Aegerolysin Aa-Pri1: an antibody Fv against the Met1, Pro68 and Tyr95 surface

The target is aegerolysin Aa-Pri1 from Sparassis, and the sequence used here may be only one domain of it. The binder is an antibody Fv, a heavy-chain and a light-chain variable domain. The structures and the effects on binding described here are all computed, and none has been tested in the laboratory. Residues are numbered sequentially along each chain as shown, not by an antibody numbering scheme.

Target sequence: MGYSQWVSITLQNSSGQDIQTANVNLPWGKFYADDNKGRDIPASSVVDQDVPAGDSFTVYSCGREDSPTGTEGSFDVVDASSGAVIRTISWHCPYVGDNTFKLLDSNDAWAVDTSGFSQHGALGQITVAFSQF

Starting design: VH: EVQLQESGPSLVKPSQTLSLTCSVTGDSVASDVWSWIRKFPGNKLEYMGYIDDDARTYYHPSLKSRISITRDTSKNQHYLQLSSVTTEDTATYYCANNGGRYWGEGTLVTVSA VL: DIVLTQSPATLSVTPGDSVSLSCRASQSVHKFLHWYQQKSHESPRLLIKYISELESGIPSRFSGSGSGTDFTLSINSVETEDFGMYFCQQVLLLPITFGGGTKLEIK

A model of the two together, with the target as the first chain:
Amino acid sequence: MGYSQWVSITLQNSSGQDIQTANVNLPWGKFYADDNKGRDIPASSVVDQDVPAGDSFTVYSCGREDSPTGTEGSFDVVDASSGAVIRTISWHCPYVGDNTFKLLDSNDAWAVDTSGFSQHGALGQITVAFSQF
Amino acid sequence: EVQLQESGPSLVKPSQTLSLTCSVTGDSVASDVWSWIRKFPGNKLEYMGYIDDDARTYYHPSLKSRISITRDTSKNQHYLQLSSVTTEDTATYYCANNGGRYWGEGTLVTVSA
Amino acid sequence: DIVLTQSPATLSVTPGDSVSLSCRASQSVHKFLHWYQQKSHESPRLLIKYISELESGIPSRFSGSGSGTDFTLSINSVETEDFGMYFCQQVLLLPITFGGGTKLEIK
Repeated sequence: MGYSQWVSITLQNSSGQDIQTANVNLPWGKFYADDNKGRDIPASSVVDQDVPAGDSFTVYSCGREDSPTGTEGSFDVVDASSGAVIRTISWHCPYVGDNTFKLLDSNDAWAVDTSGFSQHGALGQITVAFSQF
Repeated sequence: EVQLQESGPSLVKPSQTLSLTCSVTGDSVASDVWSWIRKFPGNKLEYMGYIDDDARTYYHPSLKSRISITRDTSKNQHYLQLSSVTTEDTATYYCANNGGRYWGEGTLVTVSA
Repeated sequence: DIVLTQSPATLSVTPGDSVSLSCRASQSVHKFLHWYQQKSHESPRLLIKYISELESGIPSRFSGSGSGTDFTLSINSVETEDFGMYFCQQVLLLPITFGGGTKLEIK
């Protein structure tokens, strides 16, 4: 059950600047490695991860096996050189209710597009593409 | 619109296997978590278990030796089997989706000699 | 297993009365407490999720409150269609468990 509430968030850096994950929070659920929900990783393996210009990085999260709490969390994507927040990514894939996936904190220097959201079941594979004006 | 409907026998003899089908319309069985819940005489509800979108199962510990939940994605159905039934298994059986937004109408199964 | 204890077992009221139903958990369930309604000869219907969030299509006379181990379902001005059983459910830990229910009946 808990593994059925999941999200994979691919940060696609289509800009000329390096971006980085920061301020990771996961009140419910767990992070996991690659496509293997049995391979837990700590929040410290998700925070401060560089996504060089032209590269991608994927964050995986799901509910815990013994708890139908789903996954609920957030992290910032920042400009790696300045530390300025580009967007805060926030998600909730609940056991009960609809999924949510939000981009918070608007940075006018960056265009950010999201695809892949599913309202029911798992959140699914979501791509968040970053580019500059 | 998602709809669920239970089907199967209304009377089962002790020691036999209770087999129920949940037919799903309006959504794919492969894309959600599907649960079985039963309501005993006296209004006690028991969560029996689930099958998820990767066909992994969970069973209530008190039932784990006797229960099987399976699915057939081509028929868009999922199934409950409960072996070695006794009169204490008499209940109304419901299928439901993830989180319990959609429930079947329920089917009363009586276990009696 | 997390035990949910509902009280009272039966609550007799006249339409127009306001009522509160109690659910207590044997340990903290954080926000993972839901409420269901079940009328005679019907399936359970989700009313309130995560303590206080009304499910779509549920009238605003229903509300939920509480935290941790003590939870309340309130119905402001009971209508004739509200009579039936009410169950709380915890979804913090497997196995998922339900309270024993409160029967709301006409006086």

In its modelled pose, the starting design set both chains against a surface formed by the target's N-terminus and several loops. On the heavy-chain side, Tyr50 in CDR-H2 lay against target Met1 and hydrogen-bonded to its backbone, while Asp53 hydrogen-bonded to target Ser4. In CDR-H3, Asn98 touched target Tyr95 and hydrogen-bonded to its backbone, Gly99 paired with Tyr95 backbone to backbone, and Arg101 formed a salt bridge with target Asp98. On the light-chain side, Lys31 in CDR-L1 formed a salt bridge with target Glu72, and Phe32 sat against target Trp28 and Thr69. Tyr50 in CDR-L2 lay against target Pro94 and Val96. CDR-L3 supplied a mostly greasy patch: Val91, Leu92, Leu94 and Ile96 together covered target Met1, Trp28, Pro68 and Tyr95. This design was the first parent.

The first candidate combined three light-chain swaps, F32S/V91T/L92I. It was strongly disfavored by the calculation, so the parent stayed. In the parent, Phe32 rested on target Trp28 and Thr69, Val91 on Pro68 and Tyr95, and Leu92 on Trp28, with the backbone of Leu92 also hydrogen-bonded to Ser67. None of the three new residues could be placed reliably in the model. Losing the aromatic ring at position 32 may have hurt next to Trp28, but the swaps came together and the blame can't be divided.

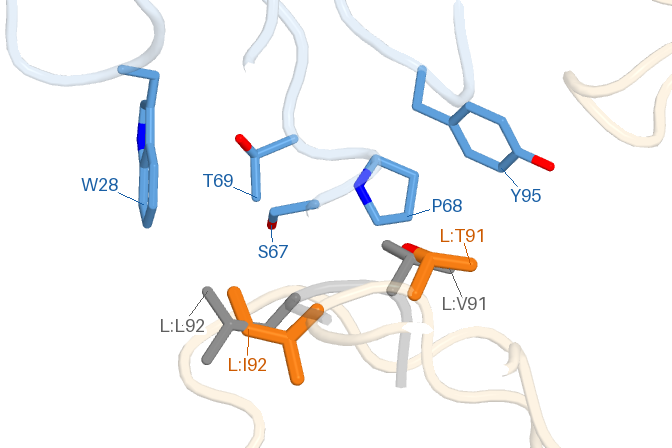
Close-up of light-chain V91T and L92I, with the old side chains in gray, the new ones in orange, and target Trp28, Ser67, Pro68, Thr69 and Tyr95 in blue. Throughout, dashed lines are the polar contacts of just the one model drawn; the text counts only contacts that most of the models share.

The next candidate joined heavy-chain Y50W to light-chain L94K/I96V. It was predicted to bind worse than the parent and was set aside. Heavy-chain Tyr50 had held the backbone of target Met1 through its side chain, light-chain Leu94 had paired with Asp66 and covered Pro68, and light-chain Ile96 had touched Met1, Pro68 and Tyr95. The model gave no dependable position for any of the replacements. One plausible factor is that lysine put a charge where leucine had made greasy contact with Pro68, though the trio doesn't isolate it.

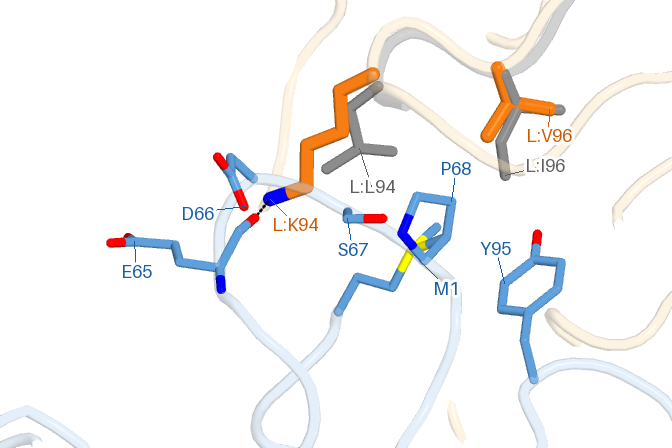
Close-up of light-chain L94K and I96V, with target Met1, Glu65, Asp66, Ser67, Pro68 and Tyr95 drawn.

Light-chain L93I came next, alone, in CDR-L3. The calculation put it level with the parent, which was kept. Leu93 only grazed target Asp66 and Pro68, and Ile93 only grazed Pro68. The two side chains are both greasy and alike in size, which probably explains why so little changed.

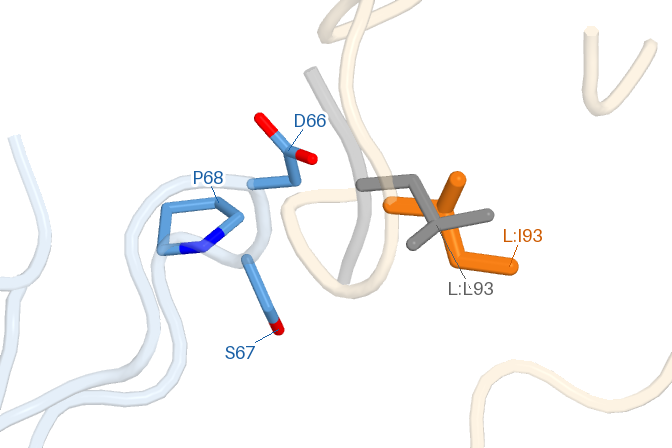
Close-up of light-chain L93I, with target Asp66, Ser67 and Pro68 drawn.

Heavy-chain S31D, in CDR-H1, was then tried by itself. It made no real difference to predicted binding, and the parent was retained. Ser31 had no lasting contact with the target, and Asp31 came only marginally near target Gly121. A charge added at the rim, with no clear partner, had little to act on.

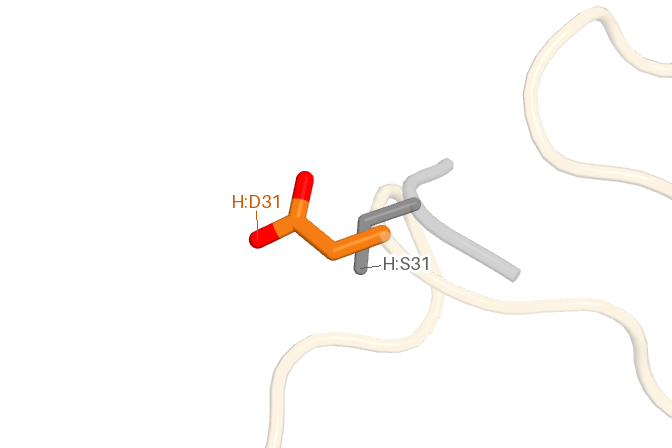
Close-up of heavy-chain S31D, where no target residue is close enough to be drawn.

Light-chain L94R followed as a single swap. This candidate was predicted to bind more weakly, and it was dropped. Leu94 had paired backbone to backbone with target Asp66 and lain against Asp66 and Pro68, whereas Arg94 had no trustworthy placement. An arginine might look attractive beside an acidic residue, but here the likely cost was exchanging a compact greasy side chain for a long charged one next to proline.

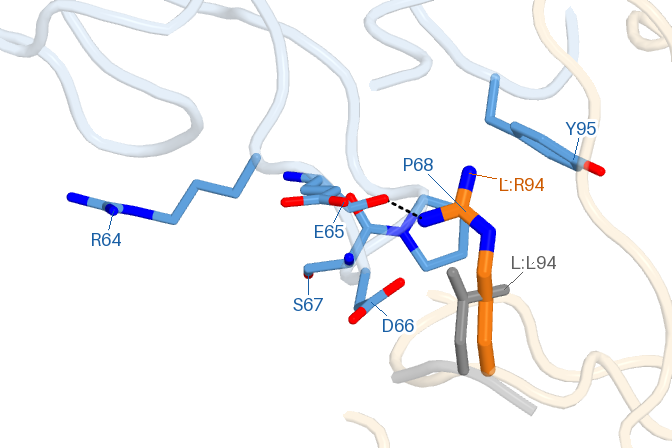
Close-up of light-chain L94R, with target Arg64, Glu65, Asp66, Ser67, Pro68 and Tyr95 drawn.

Light-chain I96Y, also alone, was a much poorer predicted binder, and the parent held. Ile96 had sat at the centre of the interface, touching target Met1, Pro68 and Tyr95. Tyr96 could not be positioned with confidence. The simplest inference is size: the space that took isoleucine probably had no room for a bulky ring.

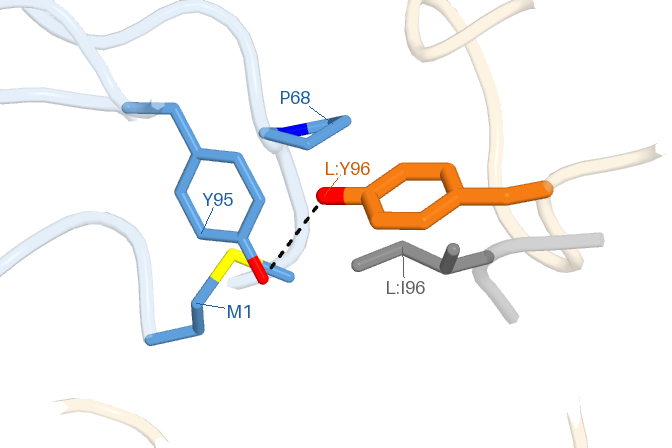
Close-up of light-chain I96Y, with target Met1, Pro68 and Tyr95 drawn.

Position 93 of the light chain was revisited with L93T. Once more the result was a tie, and nothing was carried forward. Thr93 brushed target Pro68 much as Ile93 had, and neighboring Leu94 picked up a contact with Met1. Since greasy and polar side chains both came out even here, the position seems to carry little weight.

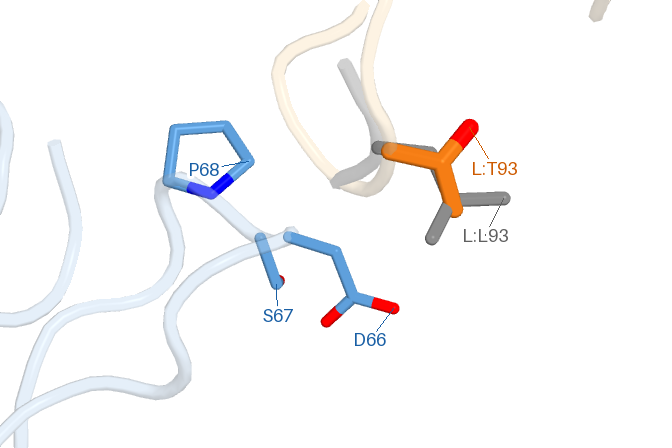
Close-up of light-chain L93T, with target Asp66, Ser67 and Pro68 drawn.

Light-chain V91A was the next candidate. It was favored by the calculation and became the new parent. Val91 had touched both target Pro68 and Tyr95, while Ala91 kept only Tyr95. A gain that comes with fewer contacts is not explained by the contacts themselves; the smaller side chain may have eased crowding in the middle of the interface.

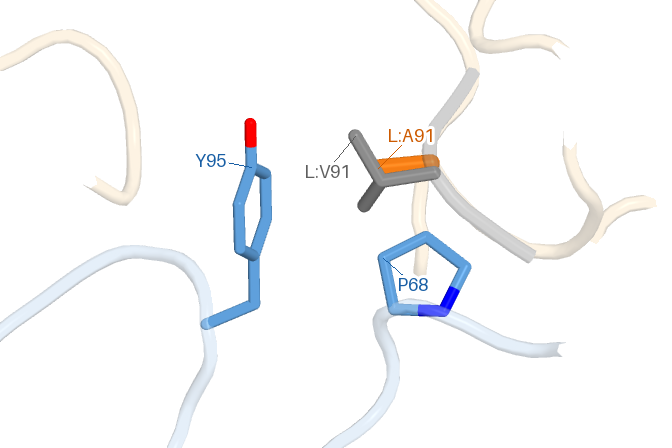
Close-up of light-chain V91A, with target Pro68 and Tyr95 drawn.

On that parent, heavy-chain N98F changed the polar residue in CDR-H3. The candidate was predicted to bind more tightly, so Phe98 was carried forward alongside light-chain Ala91. Asn98 had touched only target Tyr95, whereas Phe98 reached Met1, Pro68 and Tyr95. Heavy-chain Val33 also gained contact with Tyr95. In exchange, light-chain Leu94 lost its contact with Asp66, and light-chain Ile96 let go of Pro68 and Tyr95. A large aromatic side chain probably suits this greasy cluster better than a small polar one.

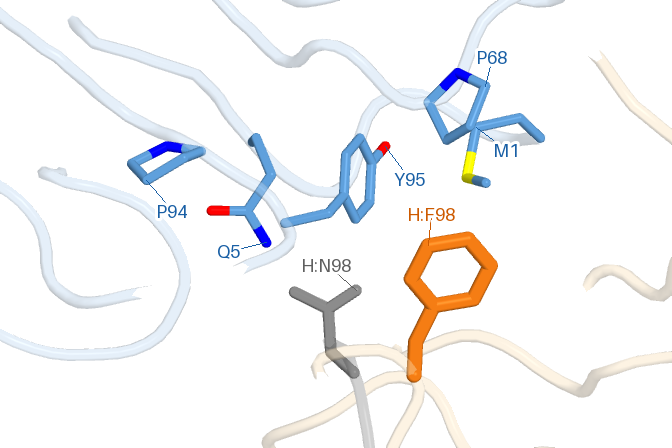
Close-up of heavy-chain N98F, with target Met1, Gln5, Pro68, Pro94 and Tyr95 drawn.

Heavy-chain S31D was then repeated on the new parent. It was again neither better nor worse in the prediction, and the parent stood. Neither Ser31 nor Asp31 had a steady contact with the target, which fits the lack of effect.

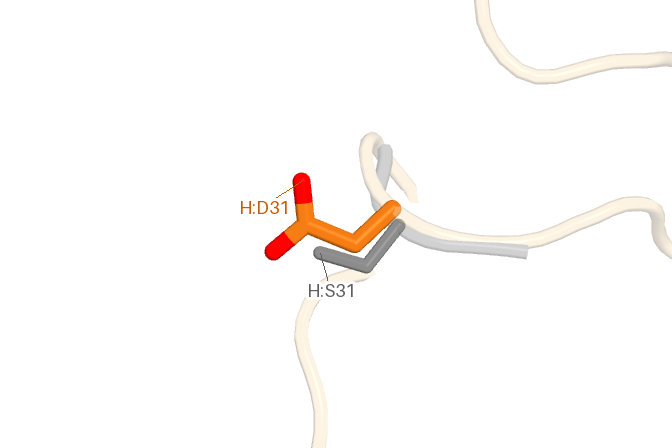
Close-up of heavy-chain S31D on the newer parent, where no target residue is close enough to be drawn.

Three light-chain swaps, K31R/E55V/L92F, made up the following candidate. It was disfavored by the calculation and was not kept. Its own contacts look sound: Arg31 preserved the salt bridge with target Glu72, residue 55 touched nothing before or after, and Phe92 kept Trp28 and the backbone hydrogen bond to Ser67 while adding Thr69. The changes elsewhere were mixed. Heavy-chain Asp52 took over the hydrogen bond to Ser4 from Asp53, Val33 lost Tyr95, and heavy-chain Arg56 moved close to target Lys37. That last pairing of like charges may have counted against it, but the contacts don't settle the matter.

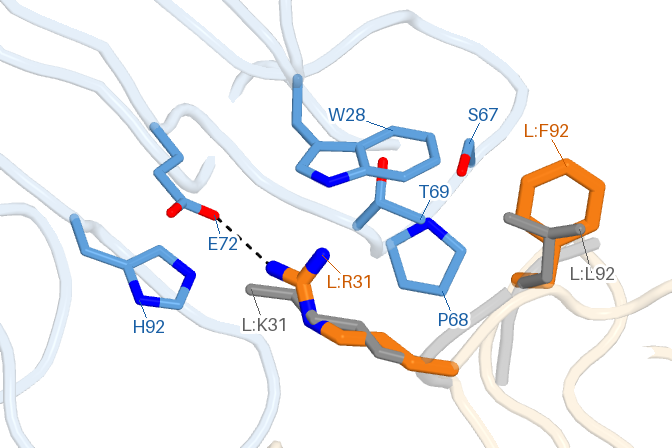
Close-up of light-chain K31R and L92F, with target Trp28, Ser67, Pro68, Thr69, Glu72 and His92 drawn.

The next trio was heavy-chain F98W with light-chain K31P/A91P. It was predicted to bind far worse than the parent and was discarded. In the parent, Phe98 covered target Met1, Pro68 and Tyr95, Lys31 held Glu72, and Ala91 just reached Pro68. None of the three new residues had a reliable pose. Proline at position 31 has no charge to offer Glu72, a likely loss, though the share due to each swap is unknown.

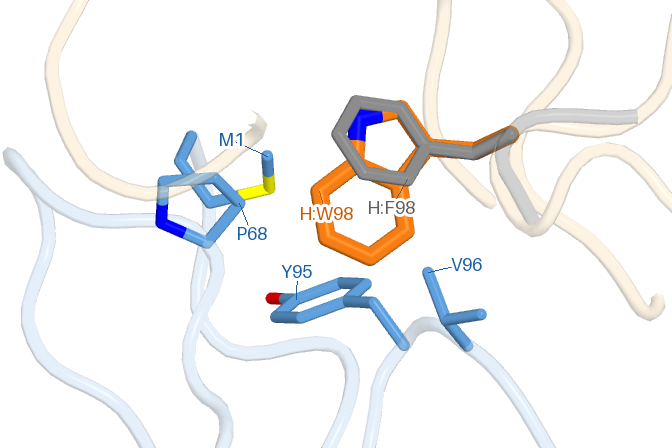
Close-up of heavy-chain F98W, the variant laid onto the earlier design's pose, with target Met1, Pro68, Tyr95 and Val96 drawn.

Heavy-chain Y50V/D53S were then combined with light-chain L94F. The candidate was predicted to bind worse, and the parent remained. Val50 still touched target Met1 but gave up the hydrogen bond to its backbone, and Ser53 only skimmed Ser4, which Asp53 had hydrogen-bonded. Phe94 kept the contacts of Leu94 with Met1 and Pro68, and light-chain Ile96 regained Pro68. The lost polar contacts in CDR-H2 are the likelier cause, although the swaps weren't separated.

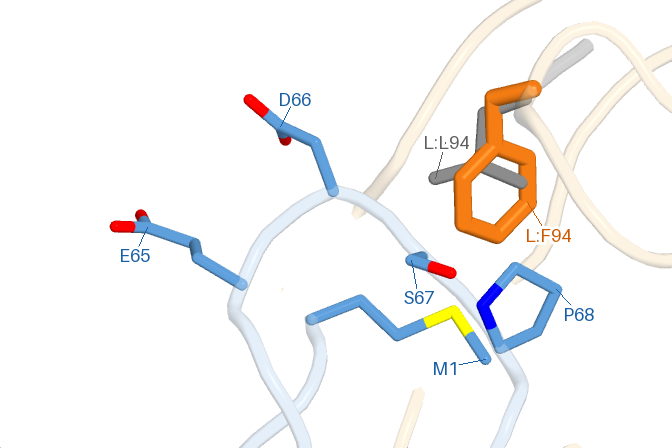
Close-up of light-chain L94F, with target Met1, Glu65, Asp66, Ser67 and Pro68 drawn.

Heavy-chain G99M, in CDR-H3, was tried alone. It was strongly disfavored by the calculation. Gly99 had only light contact with target Tyr95 and Val96, while Met99 lay firmly against Val96, and light-chain Leu94 regained its pairing with Asp66. The listed contacts therefore improved while the prediction fell sharply, and they don't explain why. Bulk in a spot that had held glycine is a possible reason.

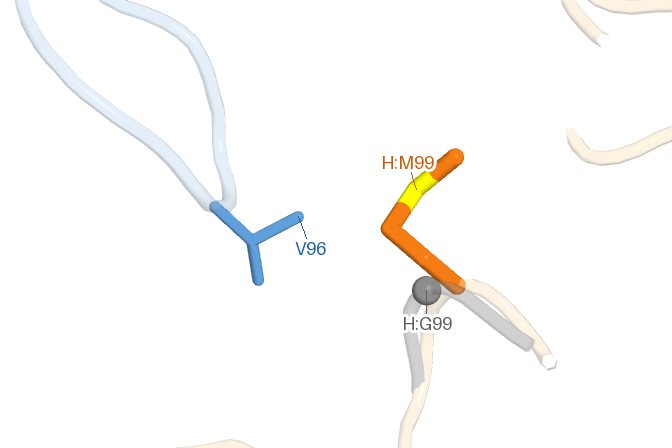
Close-up of heavy-chain G99M, the old binder laid onto the new pose, with target Val96 drawn.

Heavy-chain F98N/R101E came next, together with light-chain A91F. This was a far poorer predicted binder, and the parent was kept. Asn98 retained only target Tyr95 from the wider reach of Phe98. Glu101 lost the salt bridge with Asp98 and merely grazed Gly97. Phe91 did gain Pro68 and Tyr95. Putting a negative charge near Asp98 in place of a positive one probably contributed, but the three effects can't be told apart.

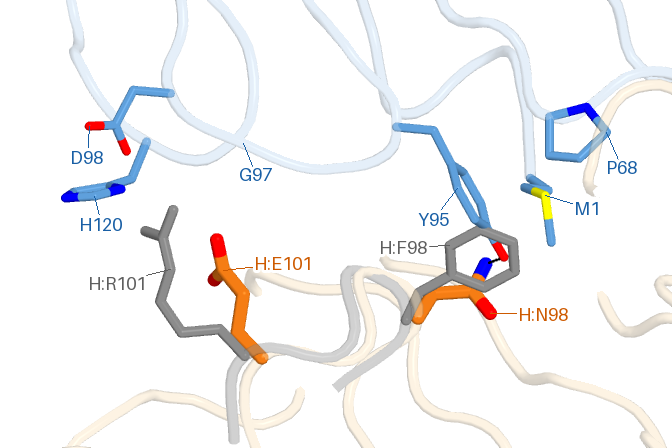
Close-up of heavy-chain F98N and R101E, with target Met1, Pro68, Tyr95, Gly97, Asp98 and His120 drawn.

Another candidate paired heavy-chain S31D/V33F with light-chain L94F. It was predicted to bind better, and all three swaps were carried forward. Phe33 exchanged Val33's contact with target Tyr95 for Ser4, Gln5 and Gly121. Residue 31 now paired with Gly121 backbone to backbone. Phe94 paired the same way with Asp66 and lay against Asp66, Ser67 and Pro68. In CDR-H2, Tyr50 and Asp52 hydrogen-bonded to Ser4 as Asp53 released it. The broader aromatic surface may have helped, but no single swap can claim the gain.

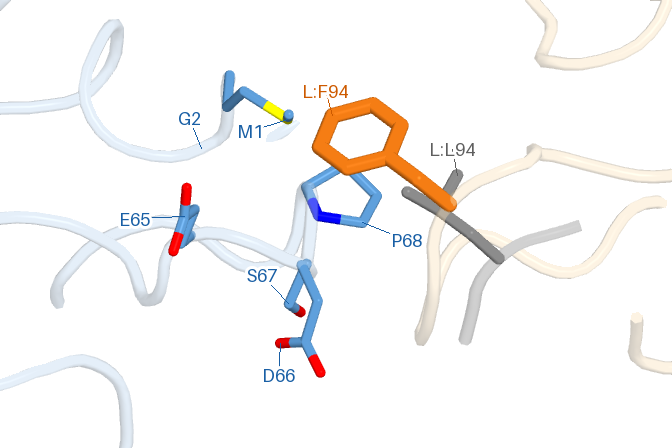
Close-up of light-chain L94F, with target Met1, Gly2, Glu65, Asp66, Ser67 and Pro68 drawn.

That last candidate is the overall best, and it is predicted to bind far better than the starting design. It differs from the start by heavy-chain S31D/V33F/N98F and light-chain V91A/L94F.

Final design: VH: EVQLQESGPSLVKPSQTLSLTCSVTGDSVADDFWSWIRKFPGNKLEYMGYIDDDARTYYHPSLKSRISITRDTSKNQHYLQLSSVTTEDTATYYCANFGGRYWGEGTLVTVSA VL: DIVLTQSPATLSVTPGDSVSLSCRASQSVHKFLHWYQQKSHESPRLLIKYISELESGIPSRFSGSGSGTDFTLSINSVETEDFGMYFCQQALLFPITFGGGTKLEIK

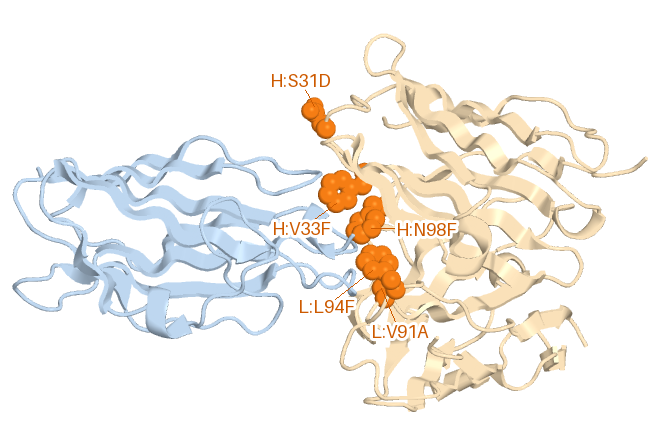
The whole final complex, with the target in pale blue, the binder in pale orange, and the side chains that differ from the start shown as orange spheres.

What this target wants, as far as the predictions go, is a greasy, partly aromatic centre ringed by a few well-matched polar contacts. At heavy-chain 98, phenylalanine was favored over asparagine; tryptophan appeared only in a failed trio, so it remains unresolved. At light-chain 91, small alanine was favored over valine, and the threonine, proline and phenylalanine versions all came in losing combinations. Light-chain 96 favors isoleucine and strongly disfavors tyrosine. Light-chain 94 should stay greasy: arginine lost alone and lysine lost in company, while phenylalanine appeared in both a losing and a winning trio. Phenylalanine at heavy-chain 33 is promising but was never tested alone.

Around that centre, the predictions favor keeping a positive charge at heavy-chain 101 for target Asp98 and at light-chain 31 for Glu72, tyrosine at heavy-chain 50, and glycine at heavy-chain 99. Of these, only the glycine was tested by a single swap. Light-chain 93 and, on its own, heavy-chain 31 matter little. The things to avoid are bulk at tight central positions, charge against Pro68, and reading a longer contact list as proof of a better binder. One blemish remains in the final model: heavy-chain Arg56 sits near target Lys37, an unfavorable pairing of like charges.